# Nanobody design against an archaeal serine hydrolase

The target is a serine hydrolase family protein from Candidatus Pacearchaeota.

Target sequence: MKRVILVHGWGFNPTMNWYPWLKKELEKKGFEVIIPAMPNTNEPDINSWVFKLREFVGRDDGELILIGHSIGCQTIMRFLEKEDYKSKVGKVIFVAGWFKLSNLEDKAVEKIAKPWMNNRIDFNKVKQKISKIIIFLSSNEPYGHVNENKKIFEEKLEAKVIILKNKGHFTEDDGVRKLPEILEFLE

Starting nanobody, numbered sequentially like the target: QVQLQESGGGLVQAGGSLRLSCAASGTNIRLYNTGWYRQAPGKEREFVATISPNGSINYADSVKGRFTISRDNAKNTVYLQMNSLKPEDTAVYYCAVWSALRYGDKYWGQGTQVTVSS

This is the structural model for those sequences.
């Protein structure tokens, strides 16, 4: 029985974007799908988000599928680098994942984002925990660095990176209420 | 610091038109979701129209076909063209911008009054 856990982005909740659509489609395919409501979503904190994800993952699970959106991708990587999760997951899919961001709104946003951008990720530990890694990026990502982030995912995690045309940051405001391209990797 | 200044409100007869403008400073609106909201007396603020960085546009059902949102990135300004106005369109209209990254933290203008007389 395959479990899917989806970690939503900064300021979102489980009922937004393409998340409910994906949950419905995967449940039709027999997946158990959980989308945790992450704590204090307007001021995301690495330790609290990683802890919340750990609570939902529970036991090590070699068939687990982890899906992240934006800062949710960061949460998953920082969860997987921890020694208290020791086995592989079956698959990781990142939507609008990043390591570098430009065009942040103001100093308050920059302060919250700074640990997520600057604190090191142990890519070797993360890679050891994942059987297959698929990344979706947008050609017109408003926070920039599409090719640079692609290169990091490819070189550090040996990920398959797919650039989709004009998806913005993959939000409902970008017109992304469904993401059929992800289903190709969830069969 | 992001600042938004609405203009173009006023009194208009039913069936008439107005064009609202929202000039932004302290940021580049092409990077944000941008939108118009309105609040009639005694009611909650409601969605009217949005335009995203990728150019996707959404309208409330009550204004579809009558209102048009647009954006001029060179002037850092968002517009709302309001045609075929009805008395029920009477409200204070607010411009807002918000991040796709930090979704829940909108920046608001001060609002501009639109009054539609019968």
């Amino acid at each position: 029985m395959k479990r899917v856990i989806l970690v939503h982005g900064w300021g979102f909740n489980p009922t937004m974007n393409w998340y409910p659509w994906l949950k419905k489609e995967l449940e039709k395919k027999g997946f158990e799908v959980i989308i945790p409501a992450m704590p204090n979503t307007n001021e995301p904190d690495i330790n609290s988000w990683v802890f919340k994800l750990r609570e939902f993952v529970g036991r090590d699970d070699g068939e687990l599928i982890l899906i992240g959106h934006s800062i949710g991708c960061q949460t998953i990587m920082r969860f997987l680098e921890k020694e208290d999760y020791k086995s592989k997951v079956g698959k990781v899919i990142f939507v609008a994942g990043w390591f570098k961001l430009s065009n942040l709104e103001d100093k308050a946003v920059e302060k919250i984002a700074k640990p997520w951008m600057n604190n090191r990720i142990d890519f070797n530990k993360v890679k050891q925990k994942i059987s297959k890694i698929i990344i979706f990026l947008s050609s017109n990502e408003p926070y920039g660095h599409v090719n640079e982030n692609k290169k990091i995912f490819e070189e550090k995690l040996e990920a398959k990176v797919i650039i989709l045309k004009n998806k913005g940051h993959f939000t409902e405001d970008d017109g992304v209420r469904k993401l059929p391209e992800i289903l190709e990797f969830l069969e | 610091q992001v600042q938004l200044q609405e203009s173009g409100g006023g009194l208009v007869q039913a069936g008439g038109s107005l064009r609202l403008s929202c000039a932004a400073s302290g940021t580049n609106i092409r990077l944000y979701n941008t939108g118009w909201y309105r609040q009639a007396p005694g009611k909650e603020r409601e969605f009217v129209a949005t335009i995203s960085p990728n150019g996707s546009i959404n309208y409330a059902d009550s204004v579809k076909g009558r209102f048009t949102i647009s954006r001029d990135n060179a002037k850092n300004t968002v517009y709302l063209q309001m045609n075929s106005l009805k008395p029920e369109d009477t409200a204070v209209y607010y411009c807002a911008v918000w991040s796709a990254l930090r979704y829940g933290d909108k920046y608001w203008g001060q609002g501009t009054q639109v009054t539609v007389s019968s």

All structures and binding changes here are computed predictions, not measurements.

## CDR3 and the neighbouring loops

Round 1: what does Asn54Tyr + Ala100His do to the starting binder?

Prediction: Computed binding goes down. Binder Asn54 originally hydrogen-bonds to the backbone of target Asn166 and Asp174, and the Ala100 backbone bonds to target Tyr143. Two larger rings may crowd these spots, but the variant cannot be placed reliably, so its contacts are unknown.

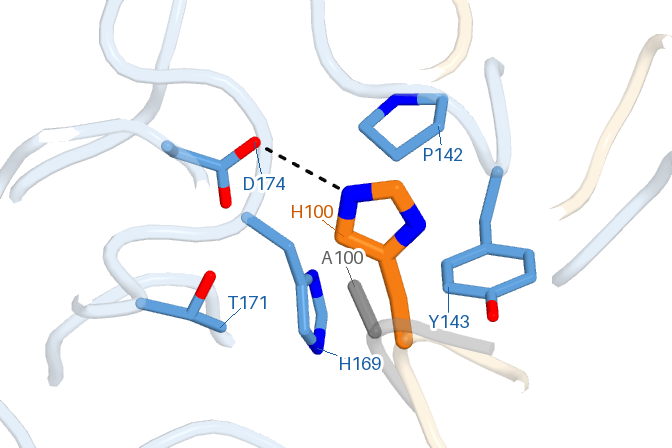
Ala100His near target Pro142, Tyr143 and His169, with the old side chain gray, the new one orange and target residues blue. The close-ups each come from a single predicted structure, whose polar contacts are dashed; the text follows the consensus of the predictions, so the two can differ.

Round 2: how does Leu31Tyr + Asn58Glu + Ser99Lys + Arg102Val fare?

Prediction: It scores below the incumbent, still the starting design. Lysine replaces the small hydroxyl with which binder Ser99 bonds to target Glu105 and Tyr143. The new pose is uncertain, and no single mutation can be blamed.

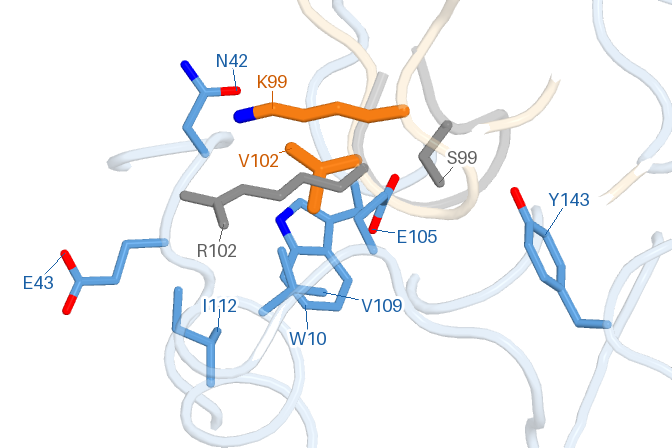
Arg102Val and Ser99Lys near target Trp10, Glu105, Val109 and Tyr143.

Round 3: what follows from Asn54Tyr + Ser99Gly + Leu101Gly + Tyr103Trp?

Prediction: Predicted affinity decreases, and the binding mode is unresolved. The glycines remove the Ser99 hydroxyl and the Leu101 side chain, which rests against target Trp10 and Tyr143. They may also make CDR3 too flexible.

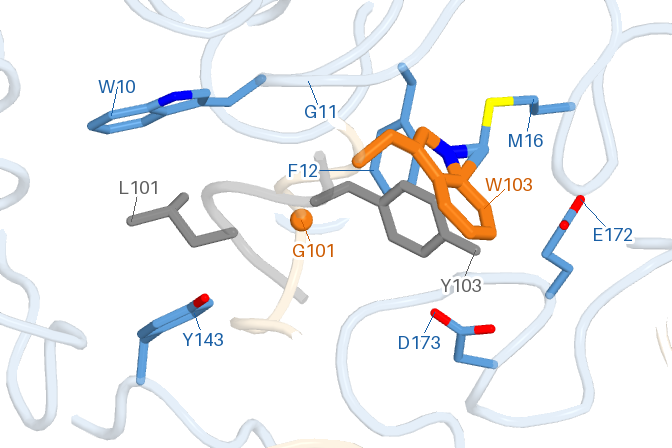
Tyr103Trp and Leu101Gly near target Trp10, Phe12, Met16 and Tyr143.

Round 4: what about Ser56Gly + Leu101Glu + Tyr103Ile + Tyr107Arg?

Prediction: The set is predicted to impair binding. Glutamate brings charge to an aromatic patch, and isoleucine replaces the binder ring lying against target Gly11, Phe12 and Met16. Either could be costly, though no dependable pose shows it.

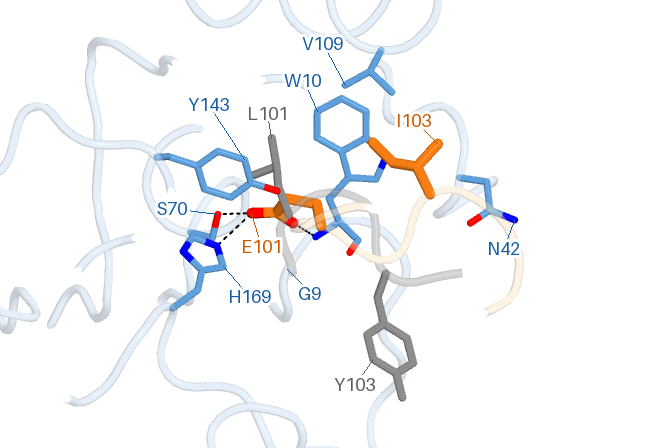
Leu101Glu and Tyr103Ile near target Trp10, Ser70, Tyr143 and His169.

Round 5: where does Ser99Ile + Ala100Gly + Leu101Asp + Gly104Leu land?

Prediction: It is inferior by the score, with an uncertain pose. Isoleucine cannot make the side-chain hydrogen bonds of binder Ser99, and aspartate is probably a poor substitute for leucine against the target's rings.

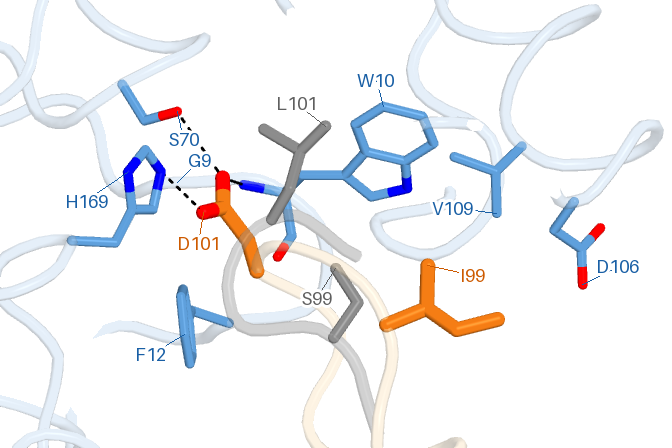
Leu101Asp and Ser99Ile near target Trp10, Phe12, Asp106 and Val109.

Round 6: how does the binder respond to Asn33Glu + Asn54Asp + Leu101Ser + Tyr103Trp?

Prediction: Computed binding falls, and no clear placement emerges. Binder Asn33 and Asn54 originally meet target Asp173 and Asp174, so making both acidic plausibly introduces repulsion. Serine also gives up the nonpolar bulk at binder position 101.

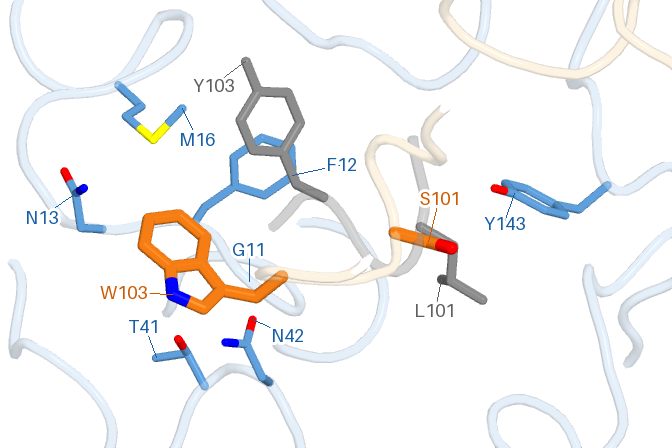
Leu101Ser and Tyr103Trp, overlaid on the earlier design's pose, near target Phe12, Met16 and Tyr143.

Round 7: what is the effect of Trp98Phe + Ser99Ala + Leu101Gly + Arg102Pro?

Prediction: The variant scores below the incumbent. Phenylalanine lacks the ring NH with which binder Trp98 bonds to target Asp173, alanine lacks the Ser99 hydroxyl, and glycine and proline may reshape the loop. The model settles on no trustworthy arrangement.

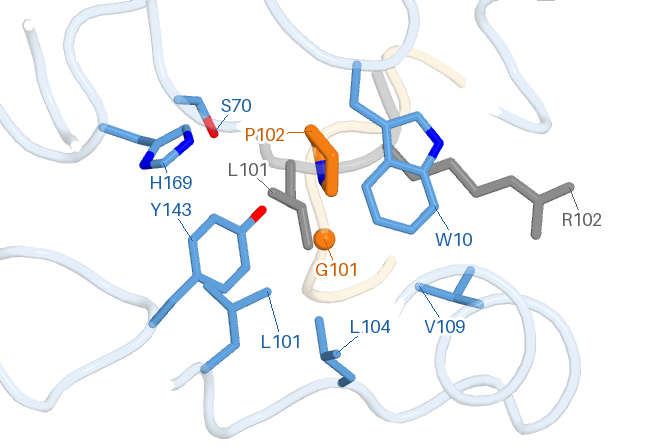
Leu101Gly and Arg102Pro near target Trp10, Leu104, Val109 and Tyr143.

Round 8: how does Ser52Phe + Asn58Asp + Leu101Ala compare?

Prediction: Predicted affinity drops, again without a reliable pose. Alanine offers target Trp10 and Tyr143 less surface than leucine does. Phenylalanine could also crowd binder position 52, where serine only grazes target Asp173 and Asp174.

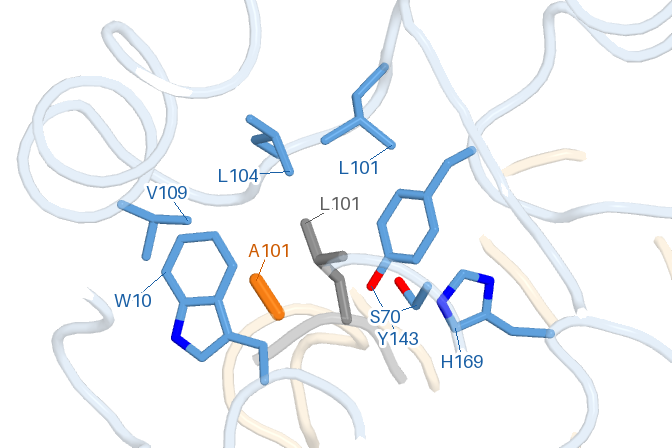
Leu101Ala near target Trp10, Leu104, Tyr143 and His169.

## CDR2 and the CDR3 tip

Round 9: what happens with Asn54Val + Arg102Ala?

Prediction: Computed binding goes up sharply, and this becomes the incumbent. Binder Val54 trades asparagine's hydrogen bonds for close contact with target Asn140, Pro142 and Gly168, a surface that seems to suit a compact nonpolar group. Ala102 still reaches target Trp10 and Val109, suggesting that arginine's length and charge are unnecessary. Binder Leu31 also gains contact with target Glu105, and Asn58 bonds to the target's Asp173 backbone. Neither mutation is tested alone, so they share the credit.

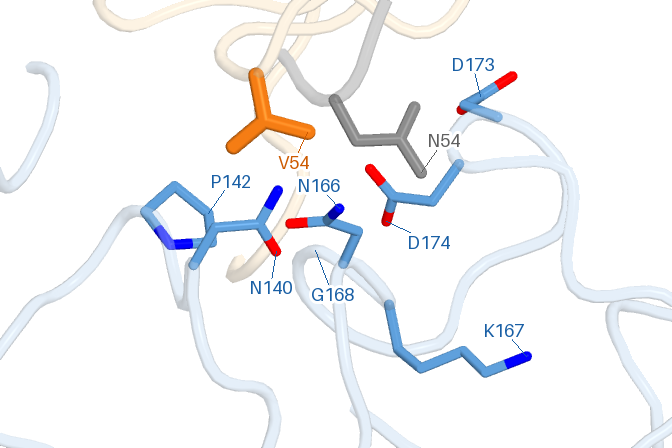
Asn54Val near target Asn140, Pro142, Gly168 and Asp174.

Round 10: what does Ser52Thr + Tyr103Arg + Asp105Leu bring?

Prediction: The trio is predicted to improve binding and is carried forward. Binder Arg103 keeps tyrosine's backbone bond to target Trp10 and its contacts with Gly11, Phe12 and Met16, while adding a salt bridge to Asp173. Leu105 brushes target Glu105, Asp106 and Val109, and removing an acid near that acidic stretch may help. Thr52 touches the target as lightly as serine did, and binder Ala102 loses contact with target Val109.

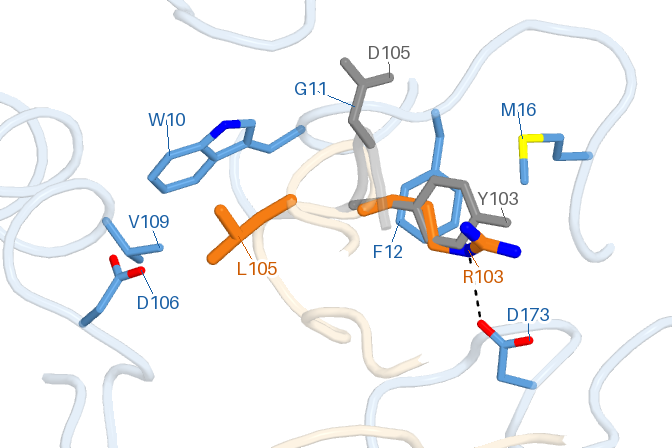
Tyr103Arg and Asp105Leu near target Trp10, Phe12, Val109 and Asp173.

Round 11: what comes of Leu31Met + Thr52Ile + Ser99Arg + Arg103His?

Prediction: Predicted affinity decreases steeply, and the pose shifts. Binder Arg99 forms a salt bridge with target Asp106 but abandons serine's bonds to Glu105 and Tyr143. His103 hydrogen-bonds to target Tyr143 and Asp173, yet loses the salt bridge and the backbone bond to Trp10. Ile52 reaches target Pro142, while Met31 lets go of Asn103. The new contacts apparently do not compensate for the lost anchors.

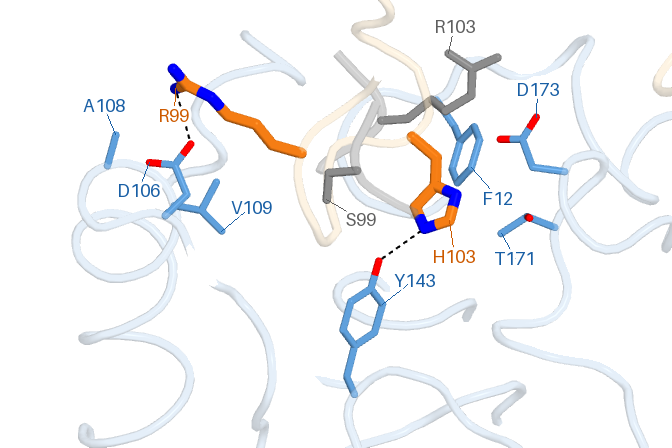
Arg103His and Ser99Arg near target Phe12, Asp106, Tyr143 and Asp173.

## CDR1 and CDR2 at the rim

Round 12: how does Leu31Phe + Ser56Val perform?

Prediction: It is inferior by the score. Binder Phe31 meets target Asn103 and Glu105 as leucine did, and Val56 sits more snugly against Asp174 than serine. Binder Thr27 and Tyr32 gain bonds to the target's Glu105 backbone, but Ser99 loses its hold on that residue, which may outweigh the gains.

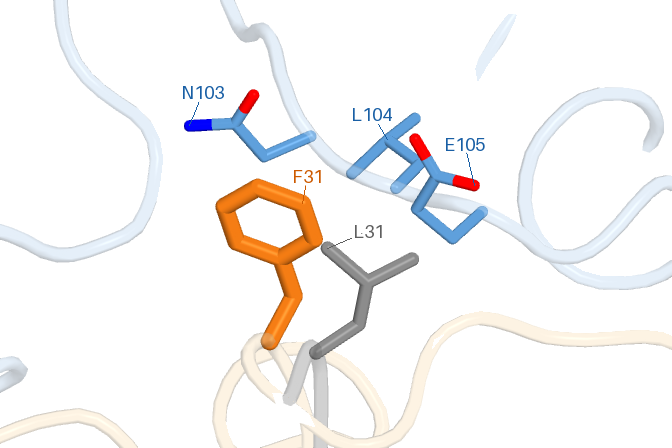
Leu31Phe beside target Asn103, Leu104 and Glu105.

Round 13: and Asn28Thr + Leu31Phe?

Prediction: Computed binding goes down. Binder Thr28 bonds to target Glu105, where asparagine had no steady contact, and Thr27 and Tyr32 add further hydrogen bonds. Once more, binder Ser99 parts from Glu105, suggesting that extra bonds at the rim are a poor exchange for this one.

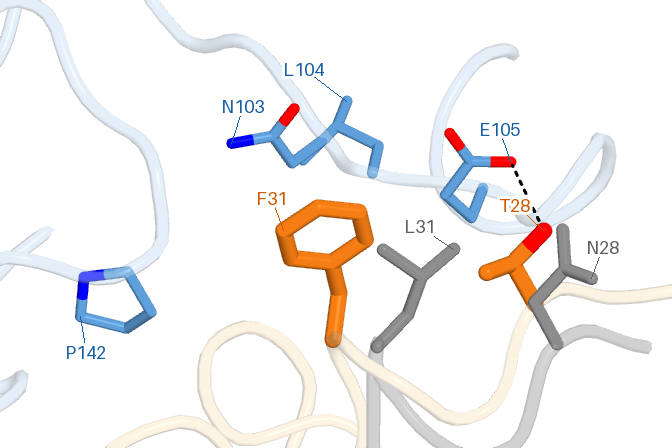
Leu31Phe and Asn28Thr near target Asn103, Leu104 and Glu105.

Round 14: what results from Leu31Phe + Pro53Asn + Ser56Val + Lys106Gln?

Prediction: It scores above the incumbent and replaces it. Binder Phe31 and Val56 make the same contacts as in round 12, but now Ser99 keeps its bond to target Glu105. Asn53 fits against target Pro142, which proline only skimmed, while Gln106, like lysine, has no steady partner. Some contacts lapse, including binder Asn33 with target Asp173 and binder Arg103 with target Met16. The difference from round 12 lies in Pro53Asn + Lys106Gln, perhaps because removing proline lets CDR2 settle.

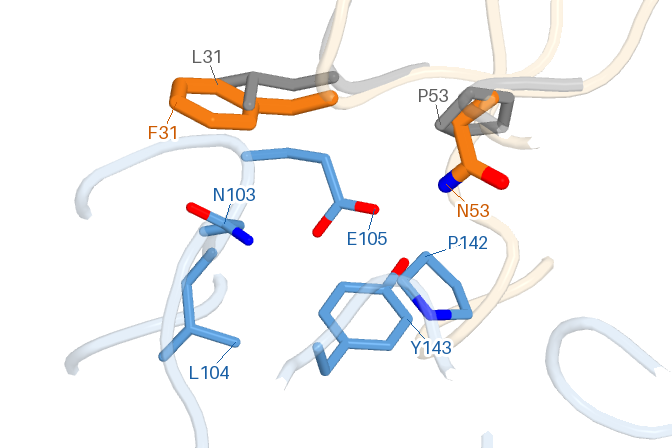
Leu31Phe and Pro53Asn near target Asn103, Glu105 and Pro142.

## CDR3 between Trp10 and Glu105 of the target

Round 15: how does Ser99Thr + Leu101Lys turn out?

Prediction: The pair is predicted to impair binding severely. Binder Thr99 still touches target Glu105 but, despite its hydroxyl, bonds to neither Glu105 nor Tyr143. Lys101 keeps leucine's contacts with target Trp10 and Tyr143 and adds a salt bridge to Glu105. That bridge may not repay the lost bonds and the cost of partly burying a charge.

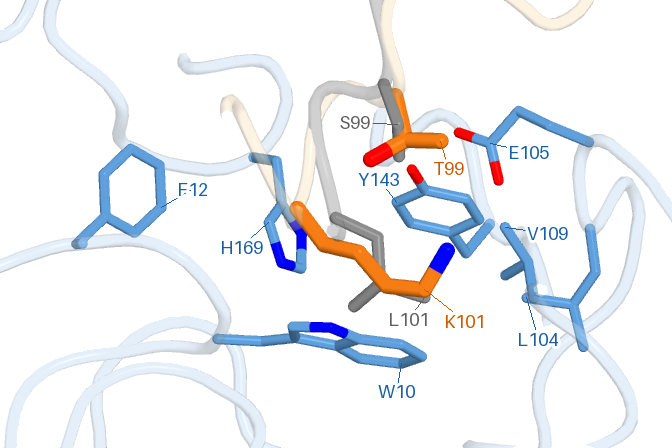
Leu101Lys and Ser99Thr near target Trp10, Glu105 and Tyr143.

Round 16: what does Thr52Leu + Ser99Gly + Gly104Tyr + Leu105Ile do?

Prediction: It scores far below the incumbent. Glycine erases the Ser99 side chain, and tyrosine adds bulk where binder Gly104 skims target Gly11 and Asn42. Binder Thr52 and Leu105, which lie against target Asp173 and Val109 respectively, change shape too. The pose is too uncertain to identify a cause.

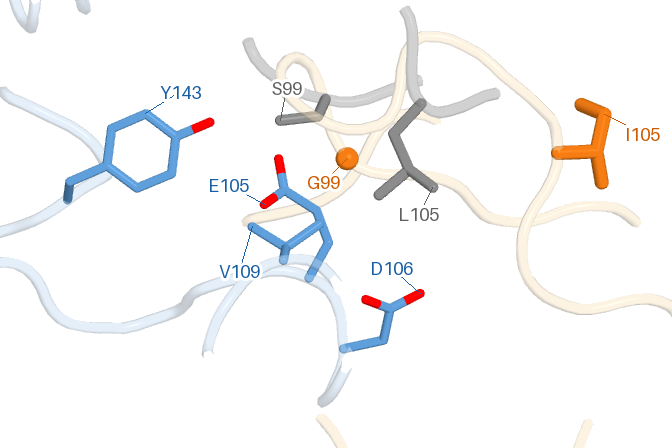
Ser99Gly and Leu105Ile near target Glu105, Asp106, Val109 and Tyr143.

## What the target wants

The best design comes from round 14 and carries the mutations of rounds 9, 10 and 14. Its predicted binding is far better than the starting design's, and its interface is modelled with confidence.

Final sequence: QVQLQESGGGLVQAGGSLRLSCAASGTNIRFYNTGWYRQAPGKEREFVATITNVGVINYADSVKGRFTISRDNAKNTVYLQMNSLKPEDTAVYYCAVWSALARGLQYWGQGTQVTVSS

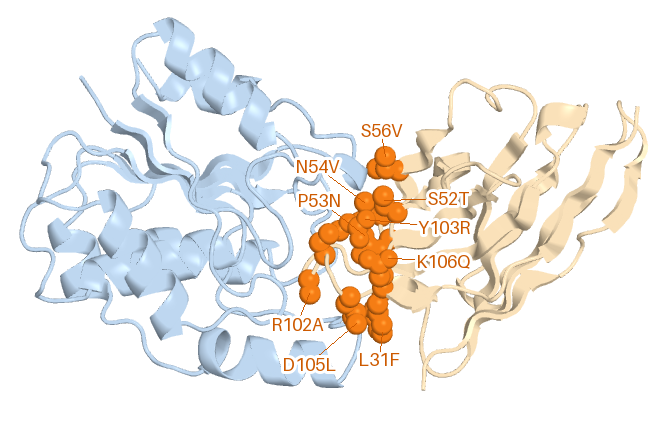
The final complex, with the target pale blue, the binder pale orange and side chains that differ from the start as orange spheres.

The predictions favor a CDR3 core with binder Trp98 bonded to target Asp173, Ser99 bonded to Glu105 and Tyr143, and nonpolar Leu101 against Trp10 and Tyr143. Every variant replacing Ser99 or Leu101 scores lower, though always alongside other mutations. Small residues appear to suit binder positions 100 and 102. Arg103 holds the backbone bond to target Trp10 and covers Gly11 and Phe12, while Leu105 meets Val109.

Around this core, the favored binder places Asn53 and compact Val54 against target Pro142, Thr52 and Asn58 at Asp173, and Val56 at Asp174. Binder Phe31 and Tyr32 lie against target Glu105, although Phe31 is favored only in the combination that preserves the Ser99 bond.

The predictions argue against shrinking or charging binder position 101, putting acids opposite target Asp173 and Asp174, and trading the Ser99 hydrogen bonds for new contacts elsewhere.